Researcher: A methionine on a strand of YmaF, from Sporomusaceae, lies under the helices of a 79-residue minibinder.

The target is: MSEEQERKPGHEDNEGRRGVHVHGYNTLTEVADEHQHVIMGVSAPARLAEGSHIHRVRGRTSFHVDHWHWYDVLSGPAVAMPGGQHIHYFAGETSFDDNHTHDYSGVLGLSPDVMDDDCDDDKYYMMKPKYPKRD

The starting binder is: SLEEIFEKIFKKFKKQFPEYEEIEEKGLNNITEENYDKFQEALIDVFEKEYEKYKDKYGMSEMDFFNKFVSYLLRKLEN

This is the structural model for those sequences.
């Protein structure tokens, strides 16, 4: 018999919003092969990490010059901002497609409703993205 | 108005990503890698199509238009 719990609300309103949120982002890649792409979207939900959180930033770039690239990186830790809000930095290199890659860097924008009371931003600065090997 | 355009984009996004109501109802705890990829694909697909319609009308860069749309969308996810 389970106690279905009314015991612990587990409500989306309470736990989901407190421990899970997303950020918007947009940036241009660096120039490579004489062009750029737009990287824009929303991050994956927060991943709890030792005393802080990070987000996966994954998607495809804009379609430009008849191709696009994948990008897939983990952000740095939360960086506190005024008003109880926060941002994250991210940087990486796109997938190798159309015989090239692009470097990129950007900011996950302010989260509009993060109840992240304790963004411990002093530990995760060193997280580095990993990509598949280049061919 | 810009808000009316964002509402149109939002409605189209909901049609392309029907799981949105489940996420809104149950919160982001129900997002999986599969749902997130579809969410992102739907968001970008709808945005690109709608930005193309309006890019010359508001004198607004793609990035600026996207930032405003995402802010609108995130308010819907939180509210």

Modeller: That is target M40, with V42 further along the strand. The structures and binding effects here may be plausible, but they are computed, not measured.

Researcher: The first mutant has M63K and E78Q. Binder M63 rests on target N26 and T27, while E78 grazes target P112.

Modeller: Computed binding holds steady, so neither swap is kept. K63 still reaches N26 but not T27, and Q78 stays peripheral.

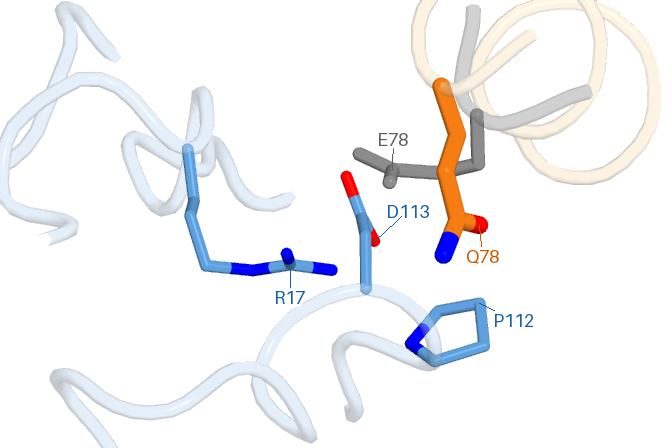
E78Q near target R17, P112 and D113, with the old side chain gray, the new one orange and the target blue. In every panel, a dashed line is a polar contact in that particular model; the description keeps to bonds found in a majority of the models.

Researcher: What about I44V, where the isoleucine leans on target M40?

Modeller: It ranks lower. Valine still meets M40, but with one carbon fewer it probably covers the methionine less well.

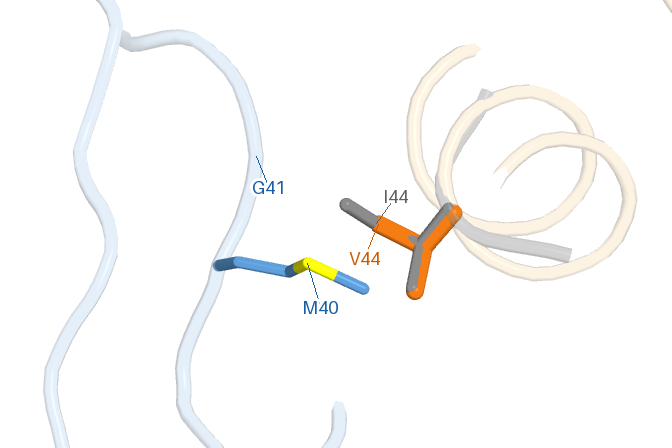
I44V by target M40 and G41, with the old binder overlaid on the new pose.

Researcher: N67 hydrogen-bonds to target N26. What does N67D do?

Modeller: The modelled interaction gets stronger, and this becomes the working design. D67 only brushes N26, but binder N29 gains a hydrogen bond to the backbone of target H21, and binder Q40 meets target V42. The benefit may be indirect.

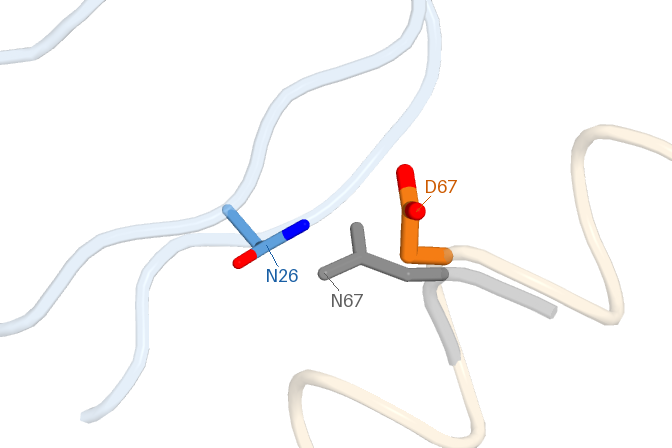
N67D beside target N26.

Researcher: Next come N29G and E78N. N29 touches target V20 and bonds to H21, while E78 skims target P112 and V114.

Modeller: The pair is favored by the calculation and carried forward. The pose shifts: G29 hardly reaches V20, N78 and binder L28 settle against H21, and binder E33 pairs with target R47. Glycine's flexibility may help the loop reseat, but neither swap can be credited alone.

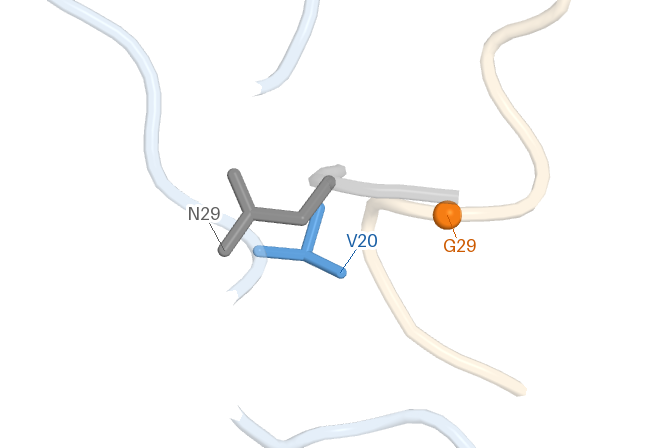
N29G near target V20, with the old binder overlaid on the new pose.

Researcher: Now P18T, L28V, E33D and F39M together? P18 has no lasting target contact, L28 covers target V20, H21 and V22, E33 pairs with R47, and F39 sits on target V42.

Modeller: The rank is essentially unchanged, and none is kept. T18 stays clear, V28 and M39 keep the old partners, and D33 turns to target R56 and R58. Opposing effects could be cancelling.

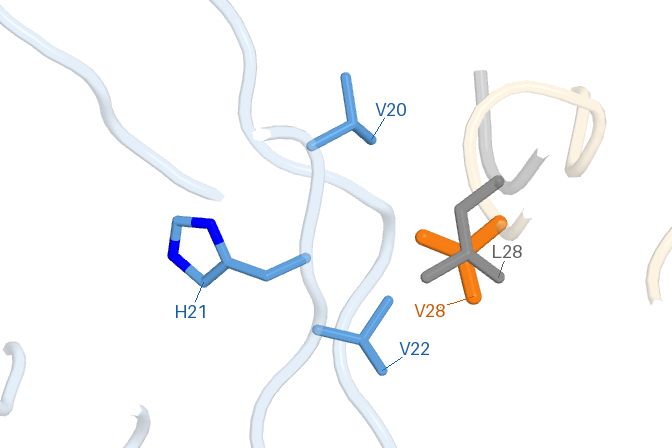
L28V against target V20, H21 and V22.

Researcher: How about Q40L with E41Q? Binder Q40 touches target G41 and hydrogen-bonds to target Y25 and the backbones of V42 and R58. E41 just reaches target W70.

Modeller: Computed binding goes down. Q41 gains a hydrogen bond to target R60, but L40 keeps only the G41 contact. Leucine cannot replace the amide's bonds, which is the likely cost.

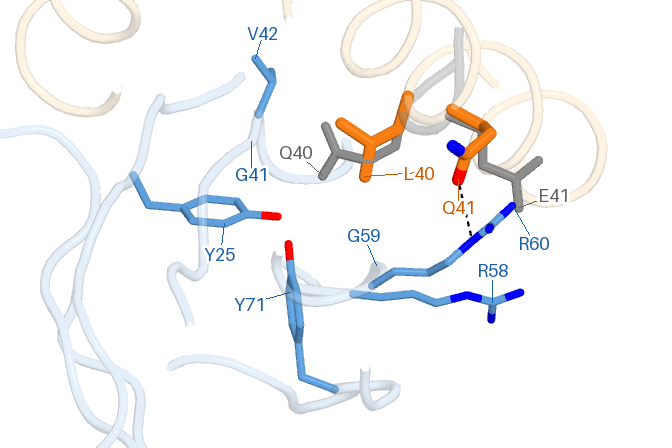
Q40L and E41Q among target Y25, G41, V42, R58, G59, R60 and Y71.

Researcher: And L28V alone, at the leucine covering target V20, H21 and V22?

Modeller: It ranks higher and joins the working design. Valine keeps those partners, while binder L77 reaches V22 and N78 bonds to its backbone. Perhaps the shorter side chain lets the last helix approach.

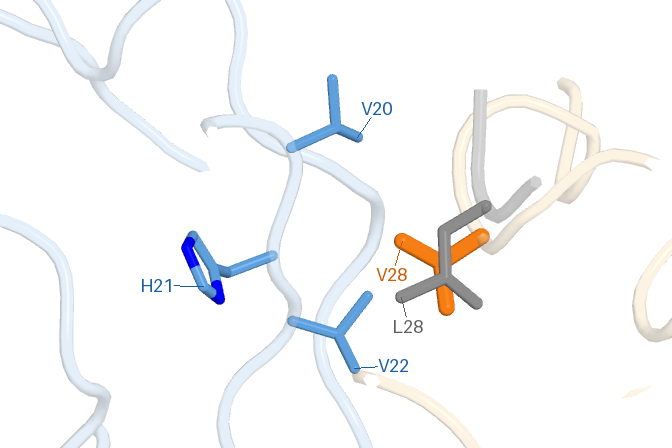
L28V with target V20, H21 and V22.

Researcher: L43 lies against target V42. What happens with L43Y?

Modeller: The modelled interaction gets much weaker. Y43 only grazes target G41, and binder E48 loses target M40. The ring is probably too bulky here.

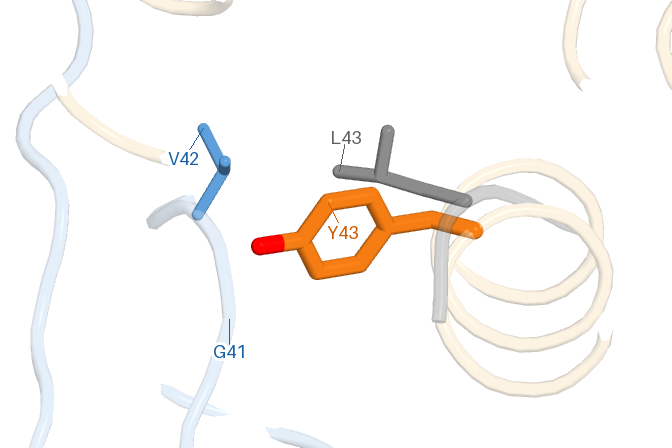
L43Y near target G41 and V42.

Researcher: Then L43E, at that same V42 contact, with N30V, where the asparagine brushes target R17?

Modeller: This mutant is heavily disfavored by the calculation. V30 makes no lasting contact, and E43 scarcely meets target G41 and V42. A charge on this nonpolar patch is the likely problem, though N30V may contribute.

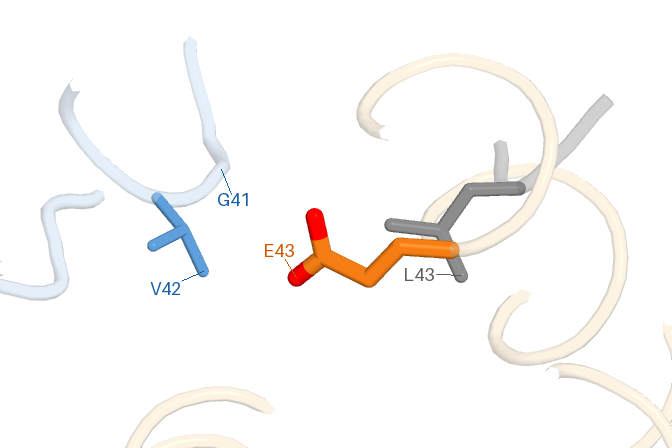
L43E near target G41 and V42.

Researcher: L2 has no steady partner on the target. Does L2I matter?

Modeller: Computed binding stays level, so it is set aside. I2 is also away from the interface.

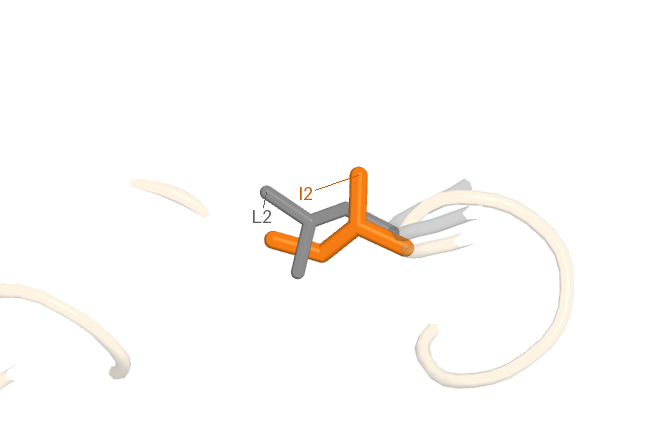
L2I, with the old binder overlaid on the new pose and no target residue close enough to draw.

Researcher: What of F69Y, another position without a steady target contact?

Modeller: It ranks about the same and is not kept. The added hydroxyl finds no partner on the target.

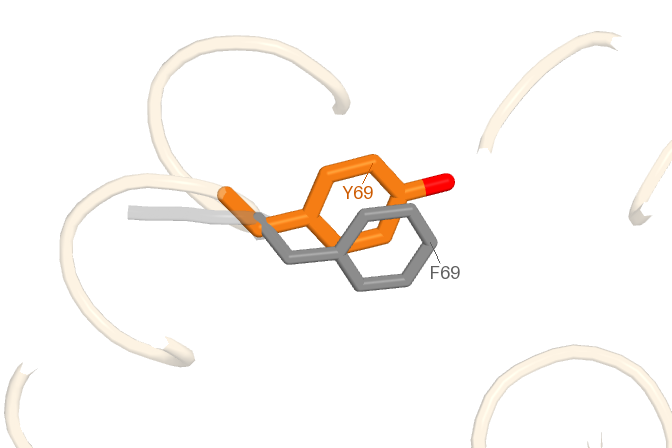
F69Y, with no target residue close enough to draw.

Researcher: Take L2I, K26N, E62L and S71Q. L2 and S71 are off the interface, K26 makes a backbone hydrogen bond with target R17, and E62 touches target M40.

Modeller: Computed binding goes up, and the working design takes all four. I2, N26 and Q71 of the binder have no steady target contact, but L62 spans target V38 and M40. Binder E48 gains a salt bridge to target R60, contact with S62 and a bond to the F63 backbone, though binder L43 leaves V42. Leucine plausibly suits the greasy patch better than glutamate, but that swap is not isolated.

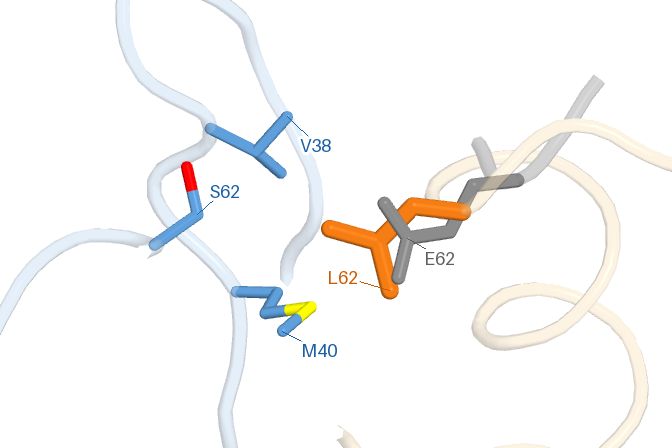
E62L by target V38, M40 and S62.

Researcher: So E48 now engages target M40, R60, S62 and F63. How does E48F fare?

Modeller: It ranks lower. F48 retains only M40, and the ring apparently cannot repay the lost salt bridge and hydrogen bond.

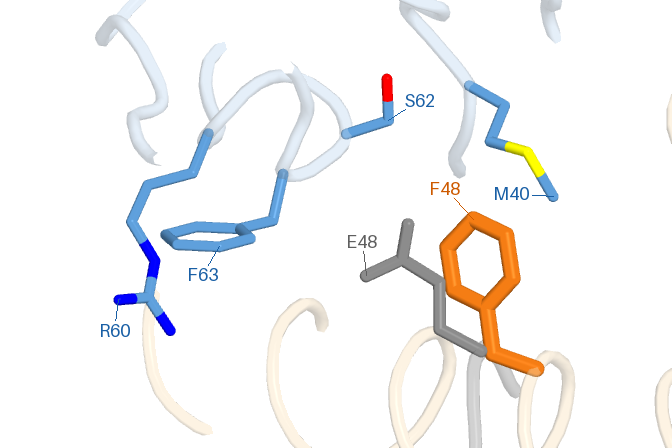
E48F among target M40, R60, S62 and F63.

Researcher: And Q40L by itself, where the glutamine bonds to target Y25 and the V42 and R58 backbones?

Modeller: The modelled interaction gets weaker. L40 just rests on target G41, and binder E48 loses its polar partners too. Both mutants with this leucine suggest the amide anchors its helix.

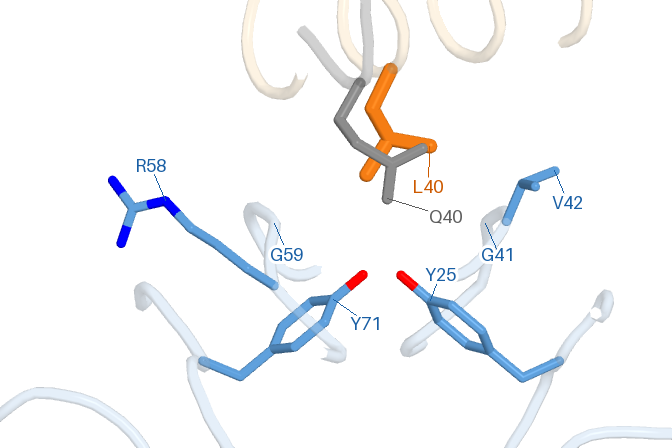
Q40L among target Y25, G41, V42, R58, G59 and Y71.

Researcher: Consider V28N, D37S, L62Y and V70A. V28 covers target V20 through V22, D37 pairs with target R58, L62 spans target V38 and M40, and V70 skims target G24, G41 and V42.

Modeller: Computed binding goes down sharply. N28 keeps only V20, S37 gives up the salt bridge, and A70 loses touch, while Y62 retains its partners. The cost may be shared among several losses.

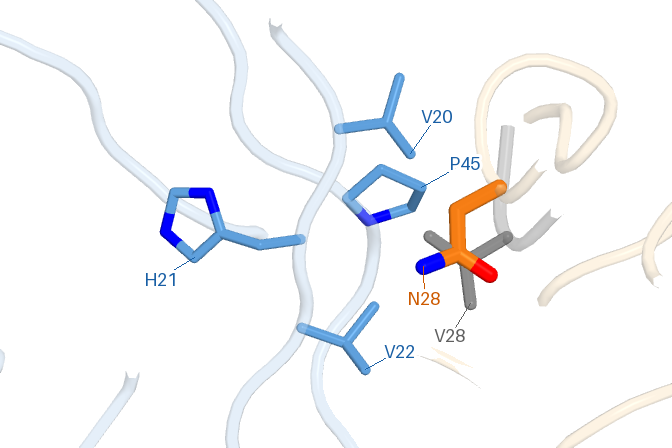
V28N near target V20, H21, V22 and P45.

Researcher: I31 sits on target P45. What about I31L?

Modeller: The rank hardly moves, so isoleucine stays. Leucine also meets P45, which seems to accept either shape.

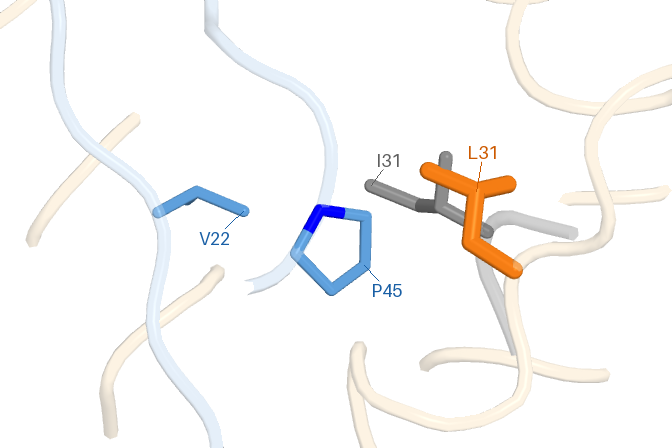
I31L beside target V22 and P45.

Researcher: And L73M with L74Y? L73 grazes target V42, and L74 lies on target H23 and G24.

Modeller: The pair ranks far lower. The pose shifts, M73 has no steady contact, and Y74 meets target M126 and K128 instead. Tyrosine may not fit the leucine's place, though the two swaps are not separated.

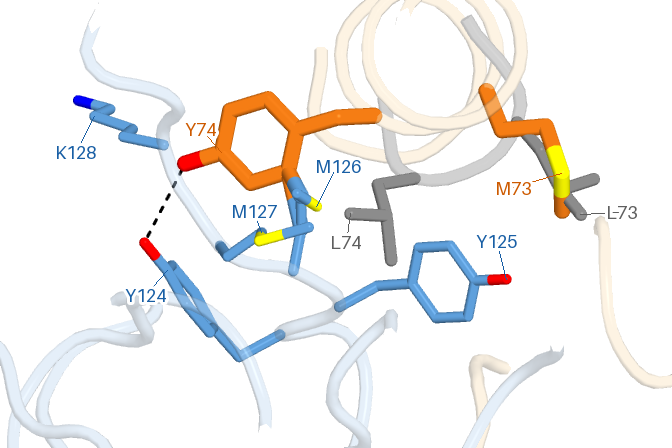
L74Y and L73M with target Y124, Y125, M126, M127 and K128, the old binder overlaid on the new pose.

Researcher: What about E33A with F47K? E33 pairs with target R47, and binder F47 presses on target M40.

Modeller: The modelled interaction gets far weaker. A33 touches target Y124 but cannot form a salt bridge. K47 still reaches M40, yet binder I44 and E48 lose it. Both the missing ion pair and a charge beside the methionine could be responsible.

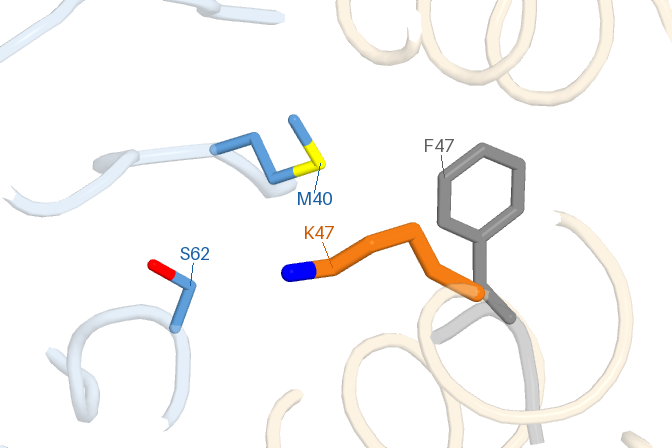
F47K near target M40 and S62.

Researcher: Which design comes out on top?

Modeller: The working design with L2I, K26N, L28V, N29G, E62L, N67D, S71Q and E78N. It ranks far above the start, with a confidently predicted interface.

Its sequence is: SIEEIFEKIFKKFKKQFPEYEEIEENGVGNITEENYDKFQEALIDVFEKEYEKYKDKYGMSLMDFFDKFVQYLLRKLNN

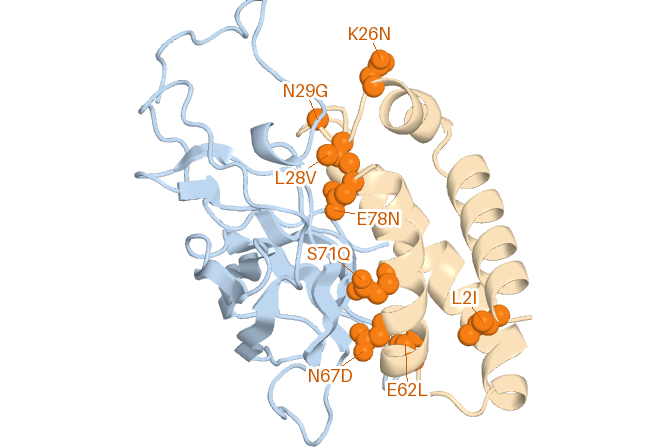
The final complex, target pale blue and binder pale orange, with side chains that differ from the start as orange spheres.

Researcher: What does this target want from a binder?

Modeller: The predictions favor a nonpolar cover over target M40, made by binder I44, F47, L62 and F66, with F39 and L77 on target V42. Valine at binder position 28 suits the target's V20 to V22 loop, and L74 lies along H23 and G24.

They also favor polar anchors. Binder Q40 bonds to target Y25 and, like binder Y36, to exposed target backbone. Acidic residues meet the target's arginines: E33 with R47, D37 with R58, and D45 and E48 with R60.

The calculation argues against shortening I44, replacing Q40 or E48 with a hydrophobe, and putting tyrosine at 43. On the less certain evidence of combined swaps, it also disfavors a charge at 43 or 47 and a bulky ring at 74.